The surface this antibody Fv covers is a stretch of helices and adjoining loops, where aromatic side chains lie among charged ones. It belongs to an antibiotic biosynthesis monooxygenase family protein from Mycobacterium kansasii. Every structure and outcome here is computed, and none has been tested by experiment.

The target sequence is: MATLHIEHQISDIDTWLQAFSTFAPARKQAGVSETHVWQPDDDPHYVVIHLRFPTASAVSDFRTFLREHVWSTPEASPALVGTPTALVLNEVGHDSTT

The starting design is: VH: QVQLVQSGAEVKKPGSSVKVSCKASGGIPINLTISWVRQAPGQGLEWMGWIILKYQVINYAQKFQGRVIITADESSNTAYMELNSLKSEDTAVYYCAKQDKELVDPENYRYVFFLDIWGQGTMVTVSS VL: DIVLTQTPLSLPVSLGDQASISCRSSQSVQYSDGSSYVHWYLQKPGQSPKLLIYKTSSRASGVPDRFSGSGSGTDFTLKISRVEAEDLGVYFCSQVDNSVNYTFGAGTKLELK

Computed backbone of the complex, before any changes:
Amino acid sequence: MATLHIEHQISDIDTWLQAFSTFAPARKQAGVSETHVWQPDDDPHYVVIHLRFPTASAVSDFRTFLREHVWSTPEASPALVGTPTALVLNEVGHDSTT
Amino acid sequence: QVQLVQSGAEVKKPGSSVKVSCKASGGIPINLTISWVRQAPGQGLEWMGWIILKYQVINYAQKFQGRVIITADESSNTAYMELNSLKSEDTAVYYCAKQDKELVDPENYRYVFFLDIWGQGTMVTVSS
Amino acid sequence: DIVLTQTPLSLPVSLGDQASISCRSSQSVQYSDGSSYVHWYLQKPGQSPKLLIYKTSSRASGVPDRFSGSGSGTDFTLKISRVEAEDLGVYFCSQVDNSVNYTFGAGTKLELK
């Protein structure tokens, strides 16, 4: 199991959520098993997203898809402000509970 | 290298539908994207839409919205284009073509896109 | 919607001539550095189109250096320094908009006089 961590600024949460929902079928095709979307308590123009995948390669492939076809395309990402941070996360800590 | 092989020529009556296949083989890229482009006899090229096979993300040309259905089977690296309610002016060679890209603005993830590999074309003739 | 206007539509040449084909876009599709790009395809008689030039000036694999592309903004040019028989066919320019919609010019037929 591996996680894609995404965070970035947004112009409007309702516009962002609508655009995000458009790609739900693509997330299913990618094998995403859990989707979590948060905002910082004090910043309504920022989102943090975690997507859980079966493998690290599935995470990397989906991040490439987002960069090439979603974030690069203003019509597909109408609420995006700035450049997303997108990290492929693997658990590496022995001192964390598993 | 990637190769695209299309299904054979078709003769159709007005009002019917046609479904053309395009199978990719060889060095299949991550996120294979196939465009459909048609060419009426003696005419130029007309883009119809594209599909990203792995994620089933589709973009249709506005002119064909509602008449064309683009689908794919990722497991066989095959894309399909179905054109409905055929008219005589739909007589054309239908090409599939693979999208390629080059990053030109890494700060904003901006790419140029172009069609680097083309299938052999499928002649579709619509006549009574 | 982008409209690409190619000139001329027909270009009669003798072998060995220099040839020049213009592509003008109805609007500039600019990147952050102000750059704009066009791509060129060649369709030889009885064949599928093939990529010739991408990103305005980059030759595709196997394309001879007698082909060169240039331009910026809305004005782009394809040049052939010395036309050979294998260069005959129809040349199409193409541009992709911000929604990744493809547009093609009407084509320029390079043919013998």

Residues are numbered sequentially along each chain, not by an antibody scheme. Each step is compared with the parent sequence, the best design so far.

What happens with heavy-chain T33->L + Y55->T, when T33 grazes target H69 and Y55 lies against target A26, A30, F62 and F65? The result is a large predicted loss, with no reliable pose. Threonine is probably too small to fill that hydrophobic patch, though either substitution could be responsible.

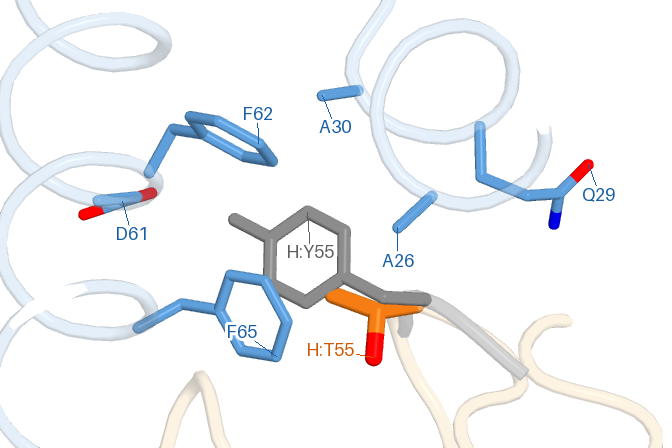
Heavy-chain Y55->T is overlaid on the parent's pose near target A26, A30, F62 and F65, with the old side chain gray, the new one orange and target residues blue. Only one of the repeated predictions is pictured each time, with dashes for its possible hydrogen bonds; the text counts only contacts that most of the models share.

How does heavy-chain I30->E + N31->V fare, replacing residues that rest on target D61 and F65, respectively? A large predicted loss follows, and the binding position becomes uncertain. Glutamate beside the acidic D61 may be repelled.

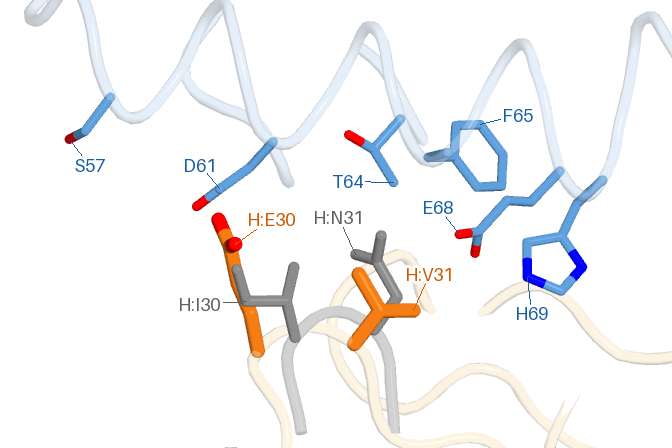
Heavy-chain I30->E + N31->V is overlaid on the parent's pose near target D61 and F65.

What about heavy-chain N31->Q + Y109->L, where N31 meets target F65 and Y109 spans target R67, W71, T83 and P84? This is a large predicted loss without a dependable pose. Leucine may lack the broad face needed to cover those residues.

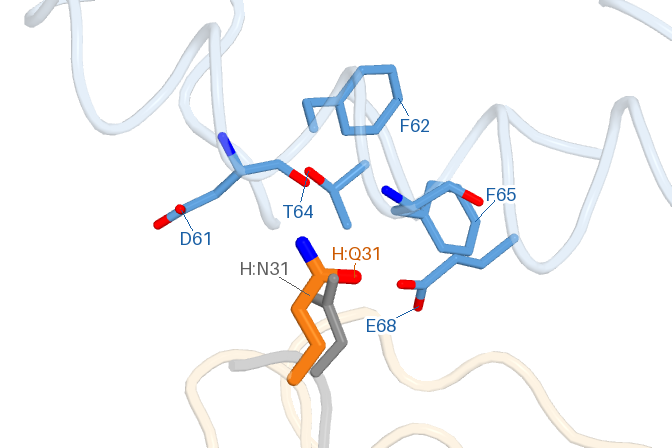
Heavy-chain N31->Q is overlaid on the parent's pose near target T64, F65 and E68.

Heavy-chain N31 and I52 both touch target F65, and I52 also reaches target H69, so what does N31->A + I52->L do? It brings a large predicted loss. The model cannot place the antibody with confidence, leaving no contacts to explain why.

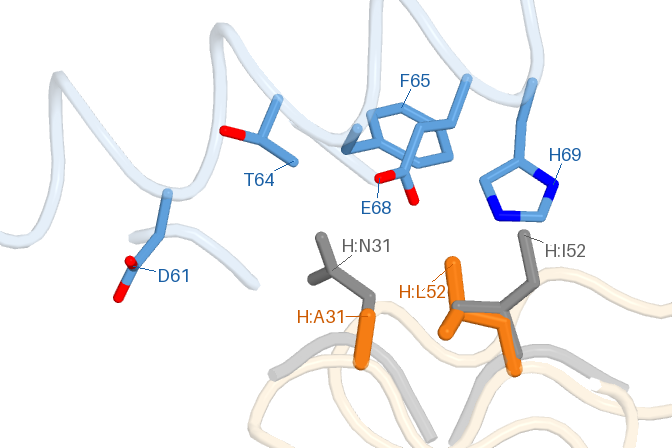
Heavy-chain N31->A + I52->L is shown with target F65 and H69.

What comes of heavy-chain Q99->E + F113->R + light-chain S99->A? Heavy-chain Q99 brushes target H69, F113 skims target E68 and H69, and light-chain S99 rests on target E75. The step yields a large predicted gain and becomes the parent sequence. Heavy-chain R113 hydrogen-bonds to target S72 and the E68 backbone, while the other two positions keep their contacts, and heavy-chain Y109 adds packing on S72. A long hydrogen-bond donor plausibly suits this polar spot, but the three substitutions share the credit.

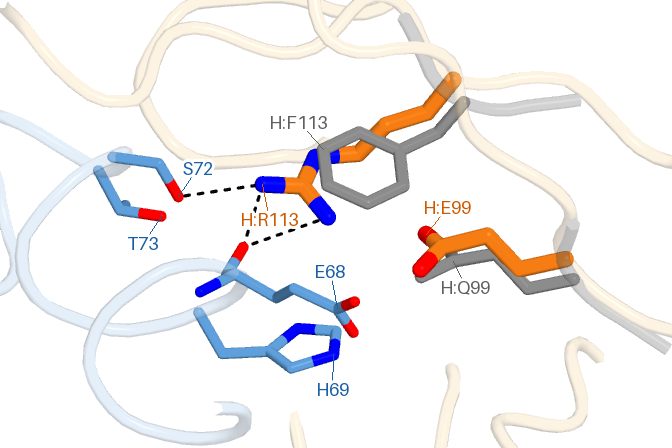
Heavy-chain Q99->E + F113->R is shown with target E68, H69 and S72.

How does the new parent take heavy-chain N31->S + I52->N + Y109->T, at the two positions touching target F65 and the tyrosine stretching from target R67 to P84? It suffers a large predicted loss. Heavy-chain S31 only grazes the target, N52 keeps F65 but loses H69, and T109 holds only R67. New hydrogen bonds from heavy-chain T33 and E99 to target H69 apparently cannot replace the packing.

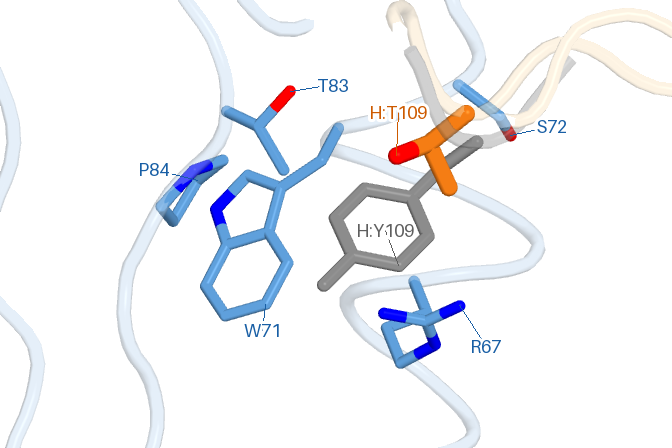
Heavy-chain Y109->T is shown with target R67, W71, S72, T83 and P84.

What follows from heavy-chain Y55->M + Y109->N + light-chain N98->K? Besides the tyrosines' packing, heavy-chain Y55 now hydrogen-bonds to the target F62 backbone, and light-chain N98 sits on target P74. The answer is a predicted loss. Heavy-chain M55 gives up that bond and target A26, N109 makes just a hydrogen bond to the target R67 backbone, and light-chain K98 stays on P74. Reduced packing is the likely cost.

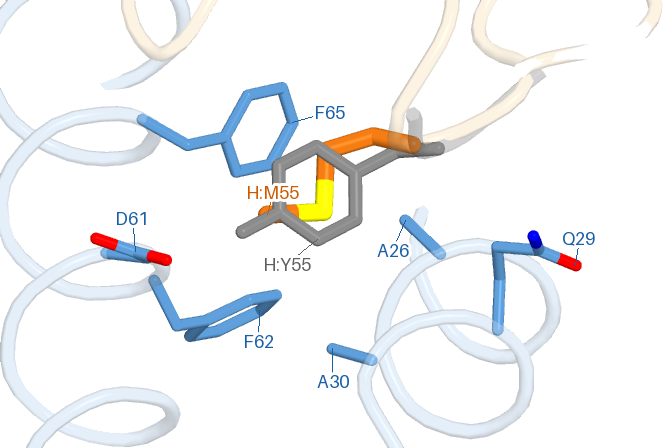
Heavy-chain Y55->M is shown with target A26, A30, F62 and F65.

Where does heavy-chain Y55->F + E99->G + light-chain N98->I lead, changing residues at target F62, H69 and P74, respectively? It leads to a large predicted loss. Light-chain I98 keeps P74, but heavy-chain F55 loses the hydrogen bond and target A26, and G99 has no lasting contact. The missing hydroxyl may matter, or glycine may loosen the heavy-chain CDR3 loop.

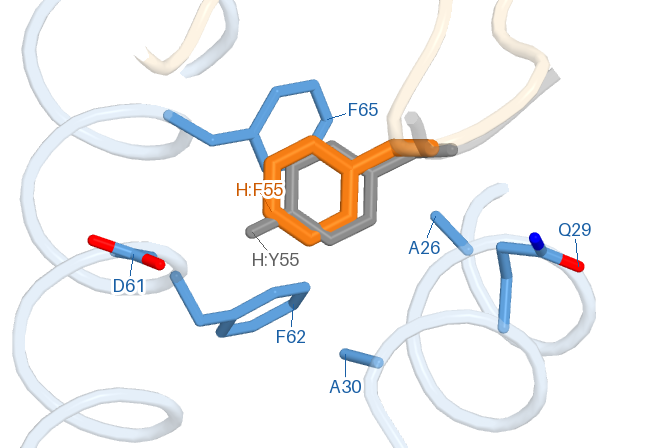
Heavy-chain Y55->F is shown with target A26, A30, F62 and F65.

With heavy-chain I30 now only skimming target D61, and Y109 still spread from target R67 to P84, what does I30->K + Y109->W bring? A predicted loss results. Heavy-chain K30 forms a salt bridge with D61, but W109 retains only target R67 and T83, suggesting that ring shape matters as well as size.

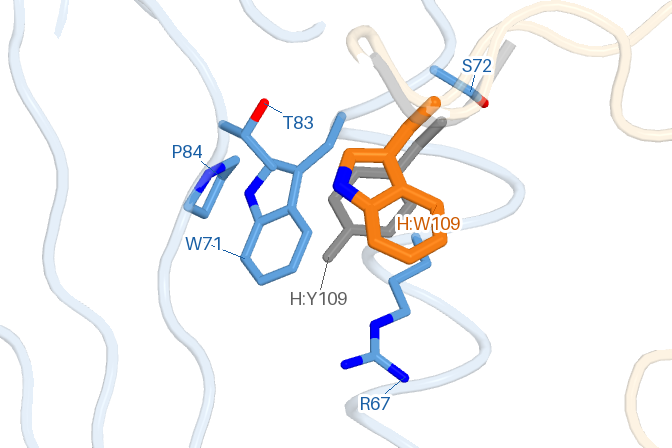
Heavy-chain Y109->W is shown with target R67, W71, T83 and P84.

What is the effect of heavy-chain R110->N + light-chain N98->H, where the arginine brushes target S72 and the asparagine rests on target P74? The prediction is essentially unchanged, so the parent stays. Heavy-chain N110 makes no steady contact and light-chain H98 keeps P74, so both positions seem tolerant.

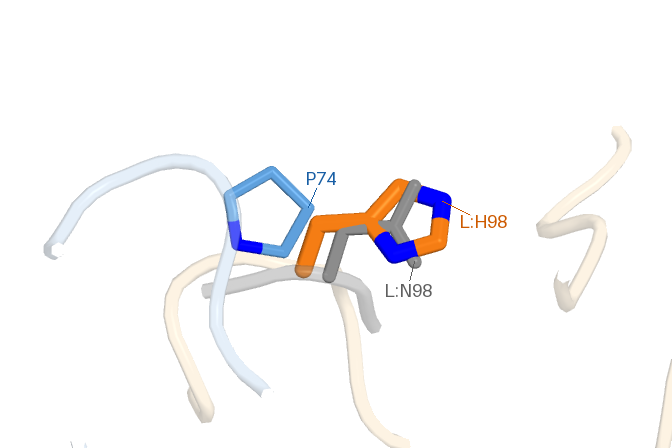
Light-chain N98->H is shown with target P74.

How about heavy-chain T33->H + Y55->V, altering the light touch on target H69 and the ring against target F62 and F65? The design takes a large predicted loss and has no trustworthy pose. Valine may leave the patch underfilled, or histidine may crowd H69.

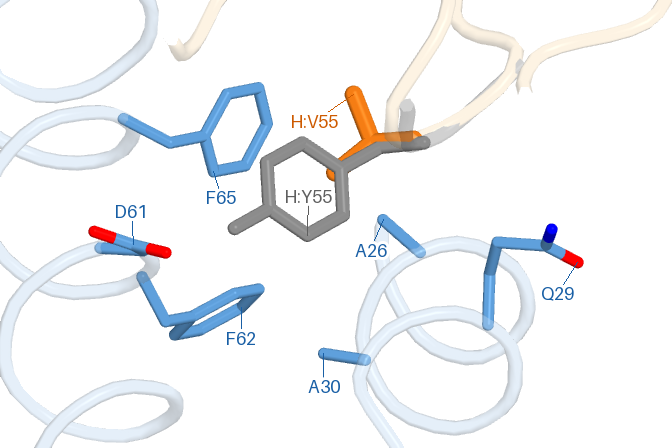
Heavy-chain Y55->V is overlaid on the parent's pose near target A26, A30, F62 and F65.

Heavy-chain Y111 lies against target E68 and S72, and light-chain V100 against target T73, so how does heavy-chain Y111->W + light-chain V100->L compare? It comes out about level, and the parent is kept. Heavy-chain W111 keeps E68 and trades S72 for a hydrogen bond to the target R67 backbone. Light-chain L100 holds T73 while N98 leaves target P74, so the changes may offset each other.

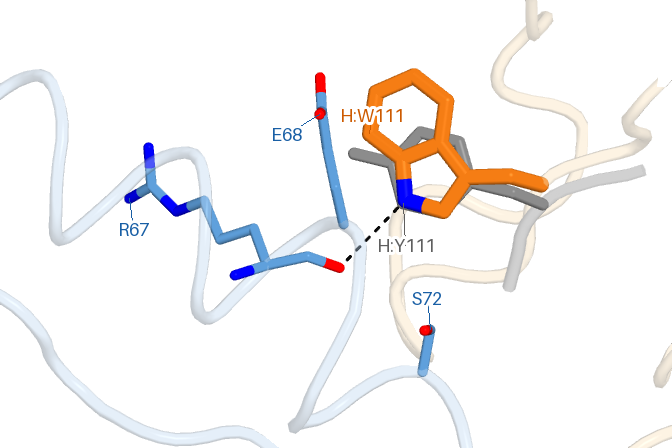
Heavy-chain Y111->W is shown with target R67, E68 and S72.

What does heavy-chain K54->H + R113->Y do to the lysine's salt bridge with target D61 and the arginine's bonds to target E68 and S72? Overall, there is a predicted loss. Heavy-chain Y113 preserves both hydrogen bonds, while H54 loses the bridge and just grazes target Q29. Removing positive charge near acidic residues may be the cost.

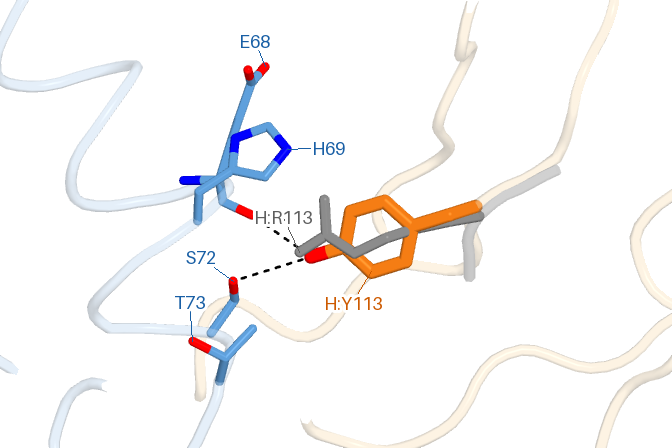
Heavy-chain R113->Y is shown with target E68, H69 and S72.

What if the parent receives heavy-chain N31->F + Y55->M, both at positions touching target F65? The prediction holds roughly steady, and the parent remains. Heavy-chain F31 covers target D61, T64 and F65, while M55 keeps target A26, F62 and F65 without the hydrogen bond. The heavy-chain K54 salt bridge also disappears, so the added packing may be compensating, and neither that bridge nor Y55 looks indispensable.

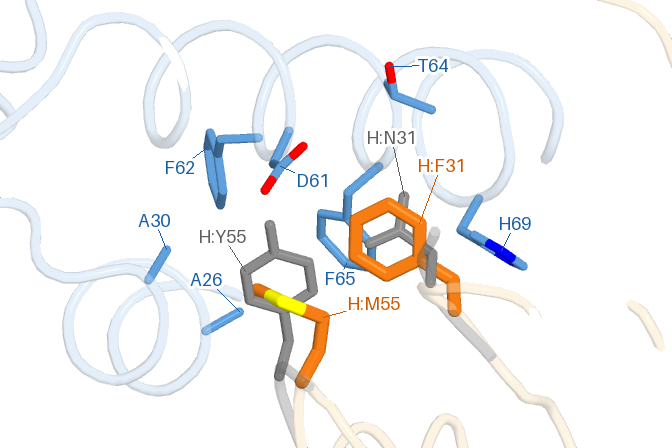
Heavy-chain N31->F + Y55->M is shown with target D61, F62, T64 and F65.

And heavy-chain Y55->K + R113->I, replacing the ring at target F62 and the donor to target E68 and S72? Here the predicted loss is large, and no convincing pose emerges. Lysine would put a charge in a hydrophobic patch, and isoleucine's side chain cannot hydrogen-bond.

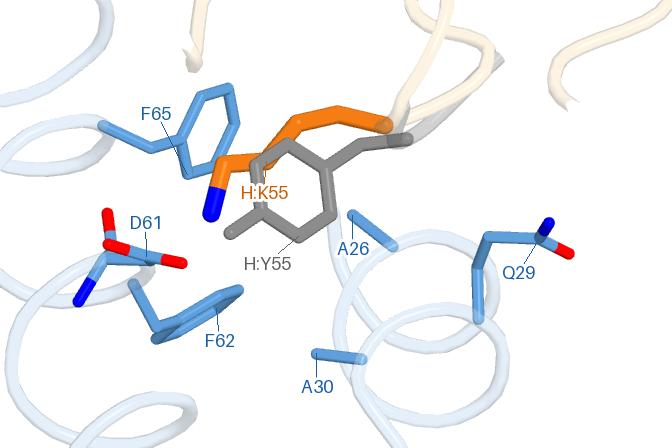
Heavy-chain Y55->K is overlaid on the parent's pose near target A26, A30, F62 and F65.

What results from heavy-chain Y111->R + light-chain Y31->R, when the first tyrosine touches target E68 and S72 and the second has no steady contact? A predicted gain makes this the parent sequence. Heavy-chain R111 lies on E68 and hydrogen-bonds to the target R67 backbone, while light-chain R31 stays off the target. Heavy-chain R110 gains target P74, light-chain N98 forms a backbone bond with target E75, and heavy-chain Y109 loses target T83. Tryptophan made the same contacts as R111 without a gain, so charge from either arginine may be what helps.

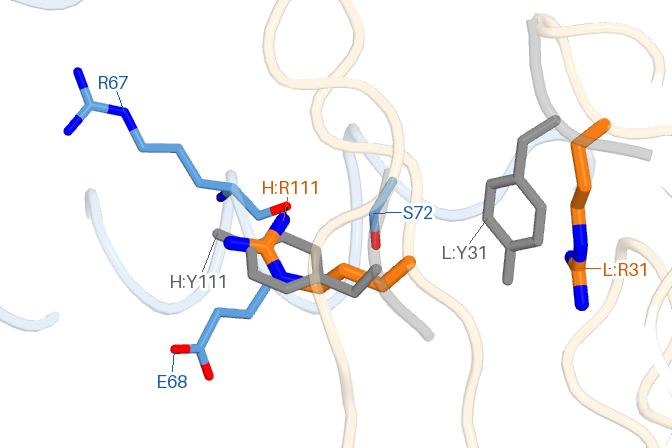
Heavy-chain Y111->R + light-chain Y31->R is shown with target R67, E68 and S72.

Heavy-chain Y109 now hydrogen-bonds to target R67 and lies on R67, W71 and S72, while R113 still bonds to target E68 and S72, so what does Y109->S + R113->K give? It gives a large predicted loss and an unresolved pose. Serine lacks the ring, and lysine, despite its charge, may not reproduce arginine's bonding geometry.

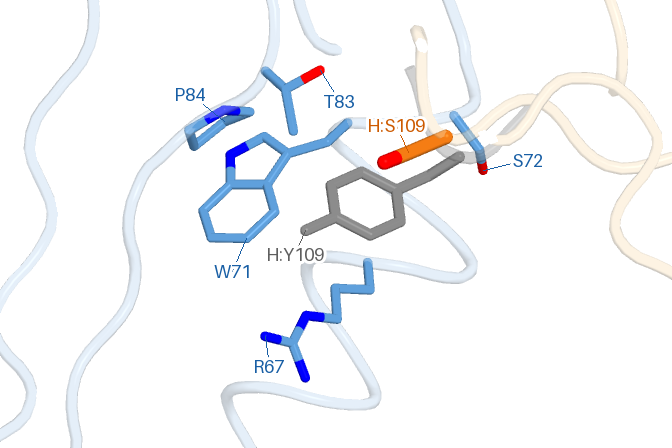
Heavy-chain Y109->S is shown with target R67, W71 and S72.

How does heavy-chain N31->L + D105->N turn out, given that N31 now touches target F65 and H69 and hydrogen-bonds to target E68, while D105 has no stable contact? It earns a predicted gain and is carried forward. Heavy-chain L31 rests on target T64, F65 and E68, W50 picks up target H69, and N105 remains out of contact. Leucine may fit the nonpolar surface better, and removing a negative charge may also help.

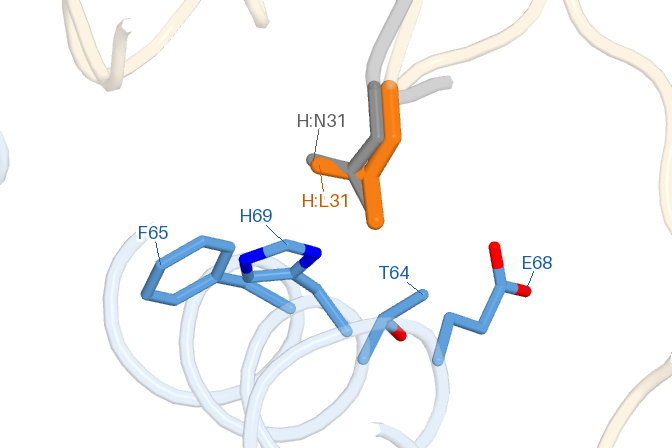
Heavy-chain N31->L is shown with target T64, F65, E68 and H69.

That design is the best overall, with a confidently modelled interface and a large predicted gain over the start. It carries heavy-chain N31->L + Q99->E + D105->N + Y111->R + F113->R and light-chain Y31->R + S99->A.

Its sequence is: VH: QVQLVQSGAEVKKPGSSVKVSCKASGGIPILLTISWVRQAPGQGLEWMGWIILKYQVINYAQKFQGRVIITADESSNTAYMELNSLKSEDTAVYYCAKEDKELVNPENYRRVRFLDIWGQGTMVTVSS VL: DIVLTQTPLSLPVSLGDQASISCRSSQSVQRSDGSSYVHWYLQKPGQSPKLLIYKTSSRASGVPDRFSGSGSGTDFTLKISRVEAEDLGVYFCSQVDNAVNYTFGAGTKLELK

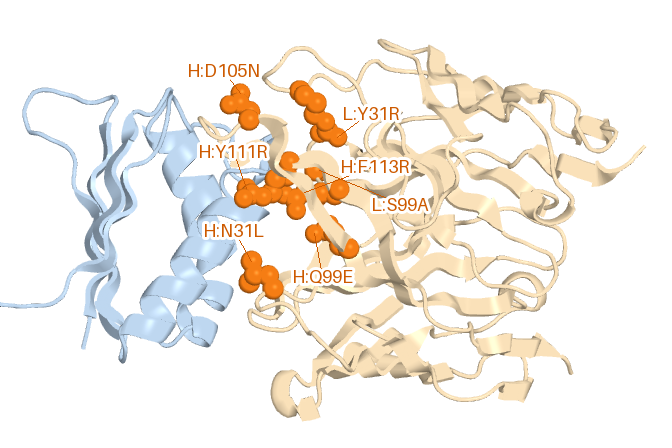
The final complex is shown with the target pale blue, the binder pale orange and the side chains that differ from the start as orange spheres.

Since substitutions always came in groups, preferences at single positions remain inferences. The predictions favor hydrophobic cover around target F62 and F65, supplied by heavy-chain L31, I52, Y55 and V57. Phenylalanine at heavy-chain 31 with methionine at 55 is tolerated. They also favor tyrosine at heavy-chain 109, against target R67, W71, S72 and P84, as every step that replaced it gave a predicted loss.

Around target D61, E68 and S72, the predictions favor positive, hydrogen-bonding side chains: lysine at heavy-chain 54 and 101, and arginine at 111 and 113. Heavy-chain 110 and light-chain 98 and 100 appear more forgiving. The choices to avoid are small or charged residues at heavy-chain 55, an acid facing target D61, and trading broad packing for an isolated polar contact.